# An antibody Fv against a nucleotidyltransferase domain-containing protein

The starting design was an antibody Fv set against a nucleotidyltransferase domain-containing protein from Gammaproteobacteria.

Target sequence: MLRKVFQQYPEIERVKLYGSRAKGTYNERSDIDLVAYGEQINRDIIAAVLLDLDDSDIPYQIDLQNYHDLKNRNLVDHIDRVGIEIFHRSTD

Starting design: VH: EVQLQQSGPELVKPGASVKMSCKASGYSIKNRFSHWVKQKPGQGLEWIGYINPVVGLIKYNEKFKGKATLTSDKSSSTAYMELSSLASEDSAVYYCARRKGVGFLLYWGQGTLVTVSA VL: NIMMTQSPSSLAVSAGEKVTMSCKSSQSLAITGDGDNSFAWYQQKPGQSPKLLIYWASNRASGVPDRFTGSGSGTDFTLTISSVQAEDLAVYYCHQNYDWYTFGGGTKLEIK

Predicted structure:
């Protein structure tokens, strides 16, 4: 389901799954923390993806960030070290 | 259940503009994307673009940038397409279509015939 | 741009015969890590709007008879009608939504 949603947006080149522990709060509500990569990603694309995910039967709370918008160096380093690629768009 | 009702046929002169409508009824929120498809008489299907008014996302096939303008009215569940600077090659049936969930175009309007006549 | 090439452009068969038509894409339509293909077949009967026939390459849309079978993956896709009926007179279009949206040129099916 996630990959089918991401496939609908050519602007999304890759998506990684990362943990929420880098946020450091027990009140964090997202069950699945995702980061999207792509030079053409803007807030409209992120909002459209989240809207499609909310309309699906996925029973988890999903957070999606644009990698190029991340300001927290510790979070970026965490993603780069431990992020698991769950989607990539083939160009071949 | 879901019905897409398009506006009636248009007979127009070269250089004019036309604005057509596509009203959705019978189903709601999960059909937010309105797609538009062109079909010239006796020819195949060509994707024009889509609009999602909920999040403000609009995309065009590069061939139709400057020709087509997509807008919508959320309160009436109506999508609009305006074609500008009409020429004979713009004579076609224009369909609106909506996807079901994440996928393919399940719901189609009846088409709007545009005839550009000198 | 993903090119979609259908063959044949037209064919005529007798009712009850088996029909196979082909669609080839210029690049793979398989979703990485998913196994599903961003590929569909549409049917357009004379004077009607297109109708979704097969989605995700092999799934029949609601109300589509089981004589219609979609198969293939990657770059090569096939629509098979196991026993053609008179009401199957239509143009059949393949479609990709892997990268933007492209239709094939169509295969016109006529019944003798």
């Amino acid at each position: 389901m996630l990959r089918k949603v991401f496939q609908q947006y050519p602007e999304i080149e890759r998506v990684k799954l990362y943990g929420s522990r880098a946020k450091g709060t027990y009140n964090e509500r997202s069950d699945i923390d995702l980061v999207a990569y792509g030079e053409q990603i803007n807030r409209d694309i992120i909002a459209a993806v989240l809207l499609d995910l909310d309309d699906s039967d996925i029973p988890y709370q999903i957070d999606l960030q644009n990698y190029h918008d991340l300001k927290n160096r510790n979070l970026v380093d965490h993603i780069d070290r431990v992020g698991i690629e769950i989607f990539h768009r083939s160009t071949d | 259940e879901v019905q897409l009702q398009q506006s009636g046929p248009e007979l127009v002169k070269p250089g004019a503009s036309v604005k057509m409508s596509c009203k959705a009824s019978g189903y709601s929120i999960k059909n937010r994307f309105s797609h538009w498809v062109k079909q010239k008489p006796g020819q195949g299907l060509e994707w024009i673009g889509y609009i999602n008014p909920v999040v403000g996302l609009i995309k065009y096939n590069e061939k139709f940038k400057g020709k087509a303008t997509l807008t919508s009215d959320k309160s009436s569940s109506t999508a609009y397409m305006e074609l500008s600077s009409l020429a004979s090659e713009d004579s076609a049936v224009y369909y609106c279509a909506r996807r079901k969930g994440v996928g393919f175009l399940l719901y189609w309007g009846q088409g709007t015939l545009v005839t550009v006549s000198a | 741009n993903i090119m979609m090439t259908q063959s044949p452009s037209s064919l005529a068969v007798s009712a009850g015969e088996k029909v196979t038509m082909s669609c080839k894409s210029s690049q793979s339509l398989a979703i990485t890590g998913d196994g599903d293909n961003s590929f569909a077949w549409y049917q357009q009967k004379p004077g009607q709007s297109p109708k979704l026939l097969i989605y995700w390459a092999s799934n029949r849309a609601s109300g589509v008879p089981d004589r219609f079978t979609g198969s293939g993956s990657g770059t090569d896709f096939t629509l098979t009608i196991s026993s053609v009926q008179a009401e199957d007179l239509a143009v059949y279009y393949c479609h990709q939504n892997y990268d933007w949206y492209t239709f094939g040129g169509g295969t016109k099916l006529e019944i003798k």

All structures and binding outcomes here were computed, and none was checked by measurement. Binder residues carry H: or L: for the heavy or light chain, target residues have no prefix, and numbering is sequential along each chain.

The light chain sat on the target's N-terminal helix, around Arg3, Lys4, Gln7 and Gln8, and reached His88 to Ser90. The heavy chain covered a second helix, from Ile45 to Asp55, while CDR-H3 touched both. Each design was made from, and compared with, the best so far, called the template. The starting design was the first template.

## Contacts along the two helices

Design 1 combined H:R99D, L:G33H and L:Y98F. H:Arg99 had formed a salt bridge with Asp52, the L:Gly33 backbone had bonded to Arg3, and L:Tyr98 had hydrogen-bonded to Gln7, Arg89 and Ser90. Carrying these changes, the binder was predicted to interact far more weakly than the template. No reliable pose emerged. Placing an acid opposite Asp52 was a plausible cause, though it was not tested alone.

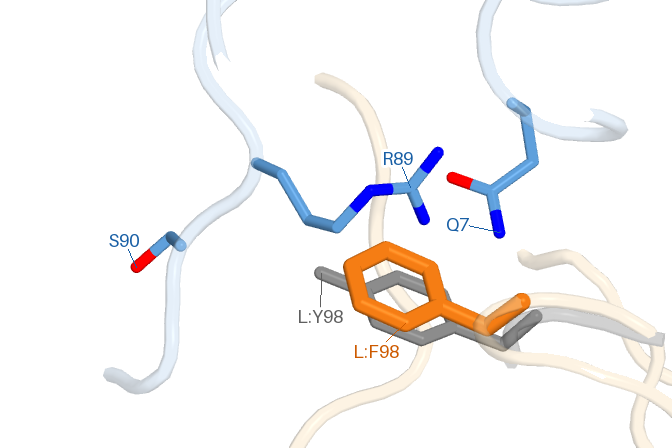
L:Y98F beside Gln7, Arg89 and Ser90, with the old side chain gray, the new one orange and target residues blue. In every panel, a dashed line is a polar contact in that particular model; the text counts only contacts that most of the models share.

Design 2 made H:V55G, L:I31L and L:Y101F. H:Val55 had rested on Ala47, Ala48 and Leu51, L:Ile31 had lain against Arg3, Lys4 and Gln7, and L:Tyr101 had grazed Gln8. With these changes, the target was expected to find the binder a much looser partner. The model could not place it with confidence. Glycine removed a hydrophobic side chain, which may have mattered more than the two conservative swaps.

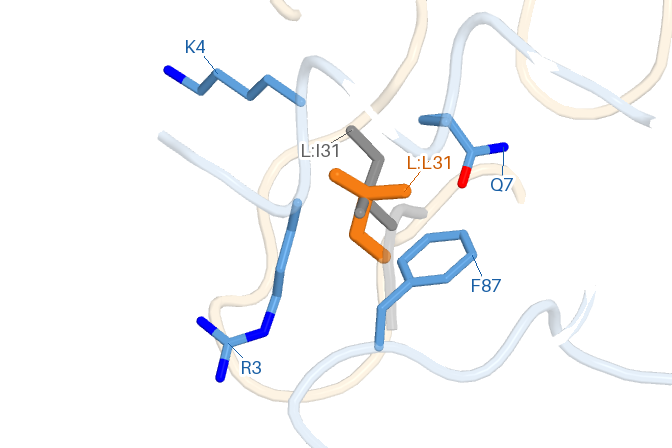
L:I31L beside Arg3, Lys4, Gln7 and Phe87.

Design 3 tried H:V55I, H:R99H and L:S38T, altering the valine on the alanine patch, the partner of Asp52, and a serine at the edge of Gln7. The set appeared strongly detrimental to predicted binding, and the pose was uncertain. Histidine is shorter than arginine and mostly neutral, so it probably could not keep the salt bridge. Isoleucine may also have fitted the patch less well.

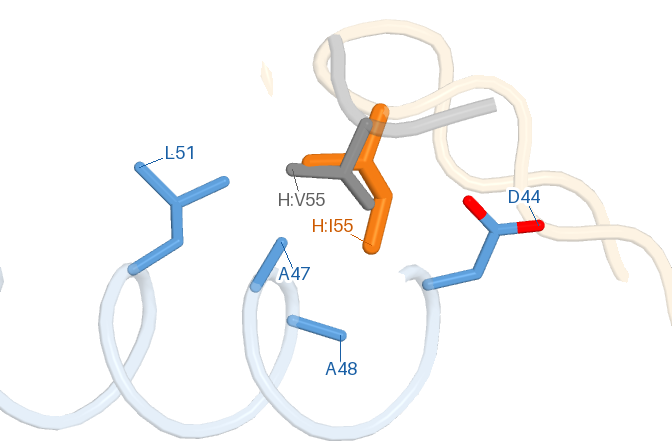
H:V55I laid onto the template's pose, near Asp44, Ala47, Ala48 and Leu51.

Design 4 introduced L:T32P, L:N97H and L:D99Y. L:Thr32 had bonded to the His88 backbone, L:Asn97 had bonded to Gln8, and L:Asp99 had only brushed Pro10. The computed hold on the target was tighter, and this became the template. L:Tyr99 packed on Pro10, while L:Pro32 made only light contacts and L:His97 no steady ones. The backbones of H:Gly101 and H:Gly103 gained hydrogen bonds to Gln8. An aromatic ring suits a proline surface, but no single change could be credited.

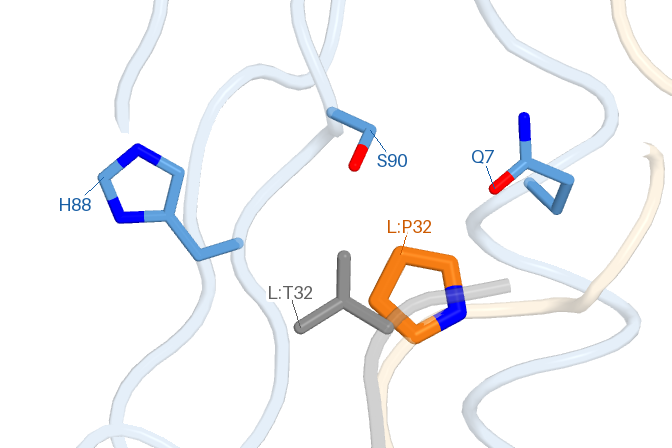
L:T32P beside Gln7, His88 and Ser90.

## CDR-H2 and the surrounding loops

Design 5 made H:V54N alone, where valine had leaned on Leu51. The modelled interaction about matched that of the template, so the change was not kept. Asparagine still packed on Leu51, although H:Val55 lost its contact with that residue. Position H:54 apparently did not need a hydrophobic side chain.

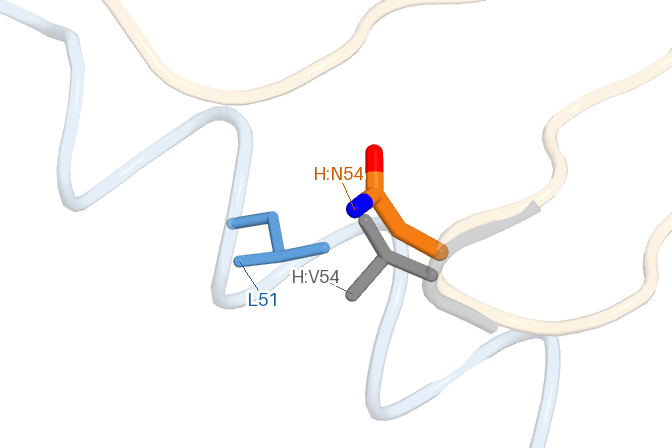
H:V54N beside Leu51.

Design 6 brought together H:G101E, L:D34E and L:Y98D. The H:Gly101 backbone had bonded to Gln8, L:Asp34 had paired with Lys4, and L:Tyr98 had held Gln7 through packing and a backbone bond. The target was predicted to find this a looser partner. L:Glu34 bridged to both Arg3 and Lys4, and L:Asp98 bonded to Gln7 and paired with Arg89. However, H:Glu101 gave up the Gln8 bond, H:Arg99 lost a bond to Tyr9, and L:Trp100 left Pro10. The added salt bridges seemingly did not repay those losses.

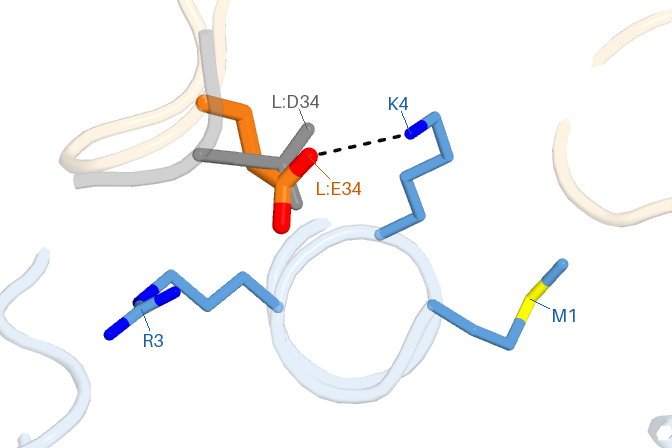
L:D34E beside Met1, Arg3 and Lys4.

Design 7 made only H:L106P, at a CDR-H3 residue with no steady target contact. It appeared beneficial to predicted binding and was carried into the template. Proline made no lasting contact either, and H:Phe33 lost its packing on Tyr9, so the contacts did not explain the gain. Proline may have restrained the loop in a useful shape.

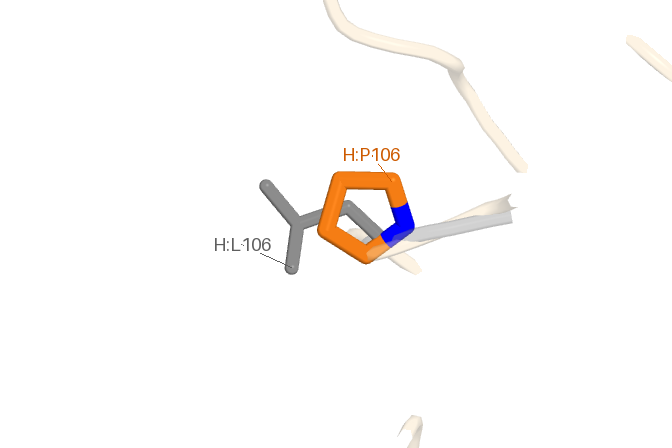
H:L106P, with no target residue close enough to be drawn.

Design 8 carried H:V55K, H:K59N and L:H97T. H:Val55 had covered Ala47, Ala48 and Leu51, H:Lys59 had paired with Glu11, and L:His97 had lacked a steady partner. The computed hold was far looser, with no dependable pose. Putting a charge on the hydrophobic patch and removing the Glu11 salt bridge could each have contributed.

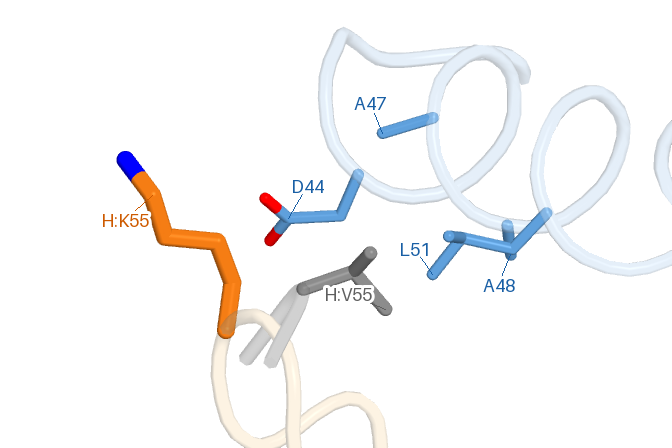
H:V55K laid onto the template's pose, near Asp44, Ala47, Ala48 and Leu51.

Design 9 tried H:G56D, L:P32T and L:Y98L. H:Gly56 had skimmed Asp44, L:Pro32 had lightly touched His88 and nearby residues, and L:Tyr98 had held Gln7. The predicted interaction was weaker than the template's. H:Asp56 sat close to Asp44, where like charges probably repelled, and the restored threonine did not regain its His88 bond. L:Leu98 packed on Gln7 without bonding to it, and L:Trp100 again left Pro10.

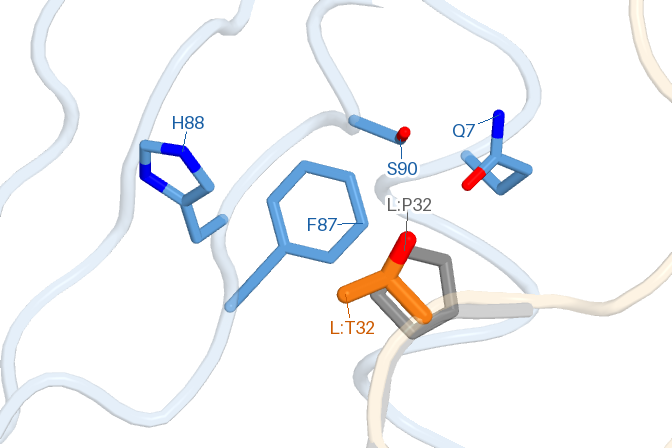
L:P32T beside Gln7, Phe87, His88 and Ser90.

Design 10 combined H:K30M, H:K59H and L:D36Y. In the template, these residues had formed salt bridges with Asp54, Glu11 and Lys4, respectively. The target was expected to find this a far looser partner, and no convincing pose was found. Removing charged partners from both chains was the likely cause, though their shares could not be separated.

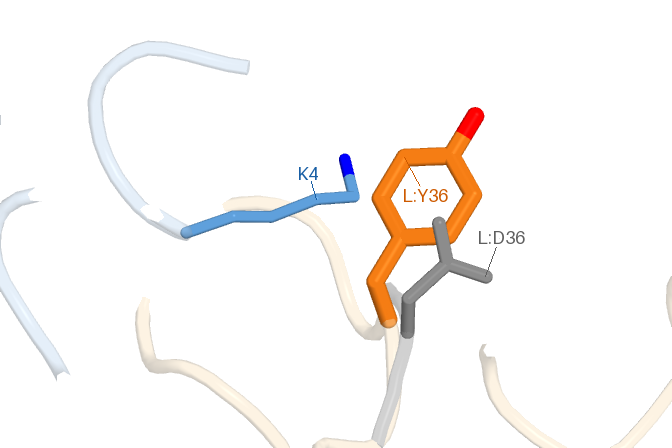
L:D36Y beside Lys4.

## CDR-H3 and the light-chain rim

Design 11 made H:G101A alone, where the glycine backbone had bonded to Gln8 and Asp55. It appeared inconsequential for predicted binding and was set aside. Alanine kept the Gln8 bond and packed on Asp52, Asp55 and Ser56. H:Phe33 regained Tyr9, while H:Val55 lost Leu51 and L:Trp56 lost Met1. There seemed to be room for a methyl group, with gains and losses roughly cancelling.

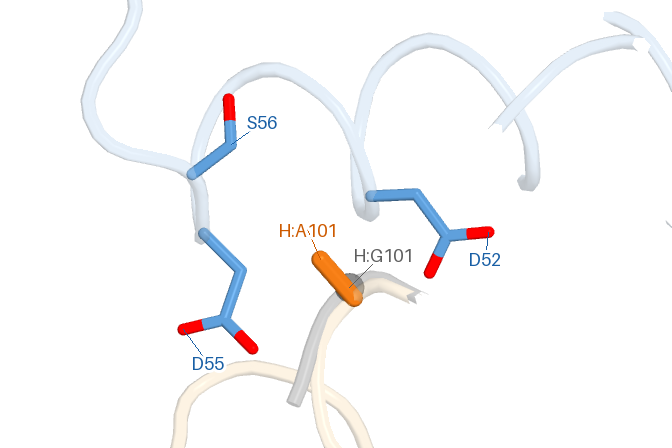
H:G101A beside Asp52, Asp55 and Ser56.

Design 12 made H:G103L, at the other glycine whose backbone had bonded to Gln8. The modelled hold was much looser. Leucine packed on Gln8 in place of that bond, H:Asn31 lost its contacts with Asp52 and Asp55, and H:Phe33 left Ala48. Such distant losses suggested that the added bulk had shifted the heavy chain on the target.

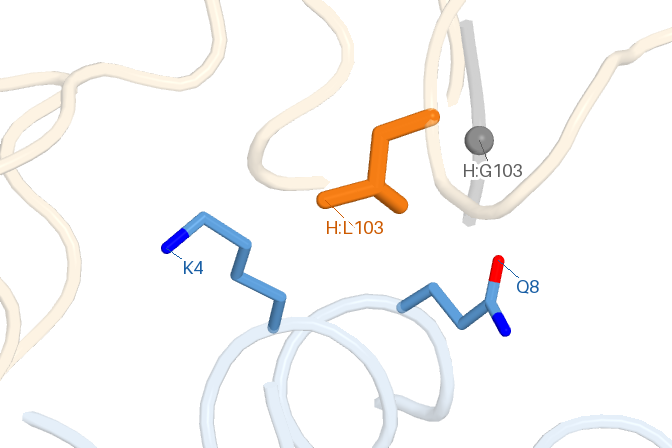
H:G103L beside Lys4 and Gln8.

Design 13 joined H:S28K, L:D36A and L:Y98R. H:Ser28 had made no steady contact, L:Asp36 had paired with Lys4, and L:Tyr98 had held Gln7. The binder was predicted to interact far more weakly than the template and could not be placed reliably. Every change made it more positive, and losing an acid beside Lys4, as in design 10, was a likely contributor.

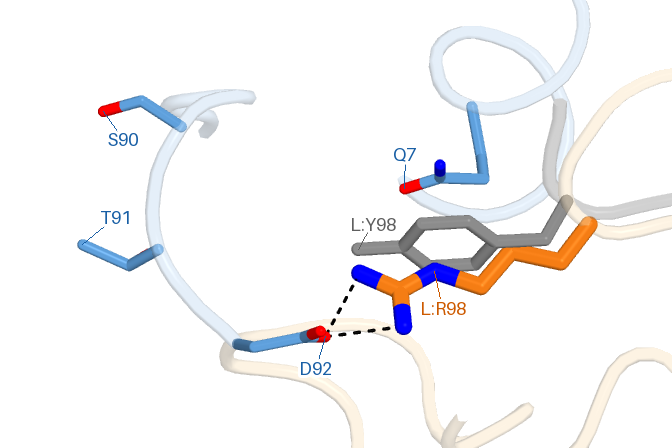
L:Y98R beside Gln7, Ser90, Thr91 and Asp92.

Design 14 made L:A30L, at a CDR-L1 position without a stable target contact. The target was expected to find it an essentially unchanged partner, and the template stayed. Leucine found no steady contact either, so the position probably lay outside the binding surface.

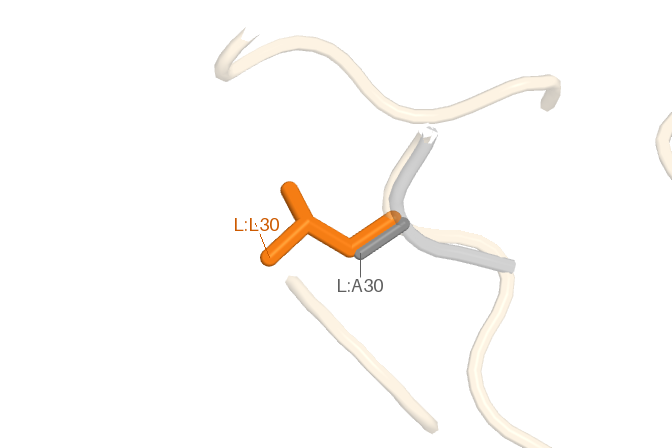
L:A30L, with no target residue close enough to be drawn.

Design 15 tried H:G56Y, L:Y98N and L:Y99V. H:Gly56 had lain at the edge of Asp44, L:Tyr98 had held Gln7, and L:Tyr99 had rested on Pro10. The set appeared neutral for predicted binding and was not adopted. H:Tyr56 only grazed Asp44, and L:Val99 lost Pro10. L:Asn98 both packed on and bonded to Gln7, which may have let it stand in for tyrosine. Unless another change compensated, the L:Tyr99 ring was not essential.

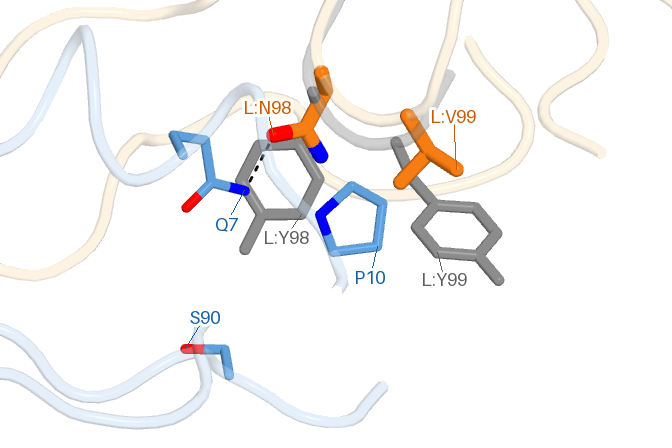
L:Y98N and L:Y99V beside Gln7, Pro10 and Ser90.

Design 16 made L:D34G alone, where aspartate had packed on Arg3 and Lys4 and formed a salt bridge with the latter. The computed hold was far looser. Glycine only brushed Arg3, the neighboring L:Gly33 lost its backbone bond to Arg3, and H:Asn31 lost its bond to Asp52. The aspartate probably both matched the local positive charge and helped position CDR-L1.

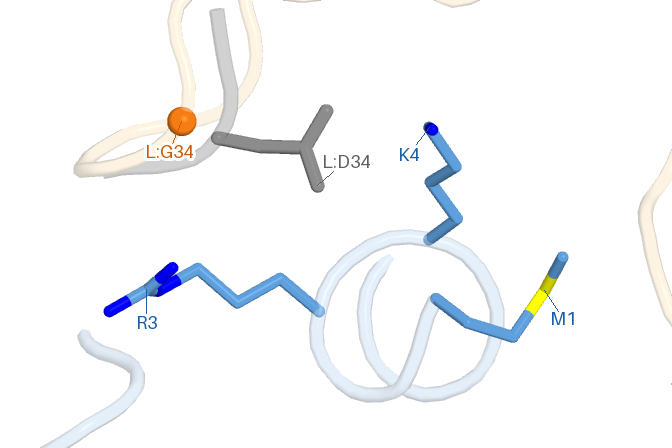
L:D34G beside Met1, Arg3 and Lys4.

Design 17 combined H:V54E, H:G101A and H:V102G. H:Val54 had leaned on Leu51, the H:Gly101 backbone had bonded to Gln8 and Asp55, and H:Val102 had packed on Lys4. The predicted interaction was stronger than the template's, and the changes were kept. H:Glu54 still packed on Leu51, H:Ala101 met Asp52, and H:Gly102 just reached Gln8. L:His97 took over bonding to Gln8 from the CDR-H3 backbone, and H:Phe33 moved from Ala48 to Tyr9. Since H:G101A alone had been neutral, the gain probably needed at least one of the other changes, perhaps by letting CDR-H3 resettle.

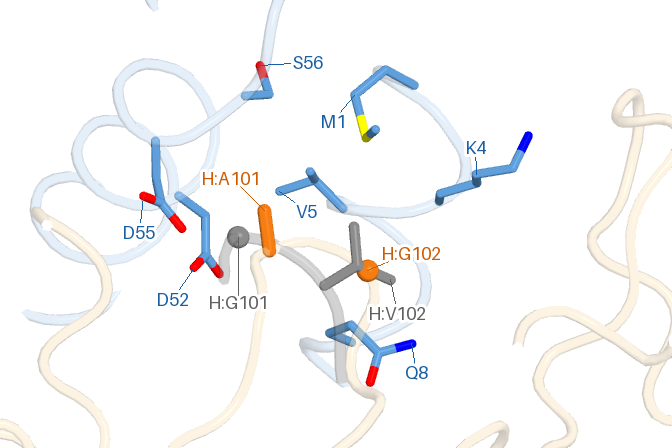
H:G101A and H:V102G among Lys4, Gln8, Asp52, Asp55 and neighboring target residues.

## The whole interface

Design 17 was the best overall and was predicted to bind far better than the start, although its interface was modelled with only moderate confidence. It carried H:V54E, H:G101A, H:V102G, H:L106P, L:T32P, L:N97H and L:D99Y.

Final design: VH: EVQLQQSGPELVKPGASVKMSCKASGYSIKNRFSHWVKQKPGQGLEWIGYINPEVGLIKYNEKFKGKATLTSDKSSSTAYMELSSLASEDSAVYYCARRKAGGFLPYWGQGTLVTVSA VL: NIMMTQSPSSLAVSAGEKVTMSCKSSQSLAIPGDGDNSFAWYQQKPGQSPKLLIYWASNRASGVPDRFTGSGSGTDFTLTISSVQAEDLAVYYCHQHYYWYTFGGGTKLEIK

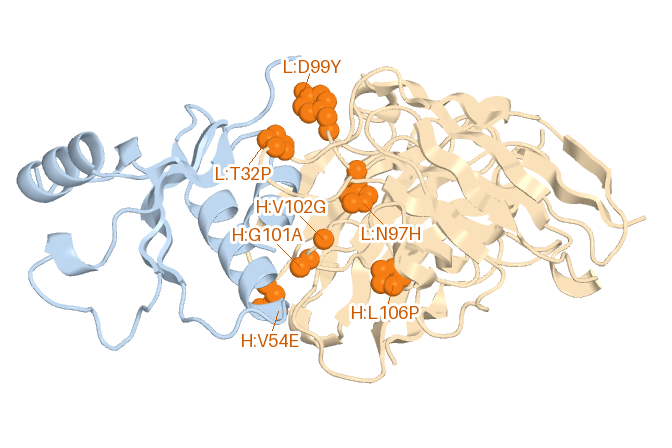
The final complex, with the target pale blue, the binder pale orange and side chains that differ from the start as orange spheres.

## What this target wants

The predictions favored acidic residues at L:34 and L:36 facing Arg3 and Lys4, with the clearest evidence at L:34. Across the interface, they favored H:Arg99 opposite Asp52, H:Lys59 opposite Glu11 and a compact H:Val55 near Ala47. Every design replacing one of those three fared far worse, though always alongside other changes.

Between these anchors, the favored designs packed L:Ile31 along the first helix and aromatic rings on Tyr9 and Pro10. They gave Gln8 a hydrogen-bond partner and met Gln7 with an L:98 residue that could both pack and bond, such as tyrosine or asparagine. In CDR-H3, the predictions favored small residues from H:101 to H:103 and proline at H:106, while H:54 and L:30 tolerated change.

The predictions argued against bulk at H:103, against removing the charged anchors and, less directly, against an acid next to Asp44 or Asp52.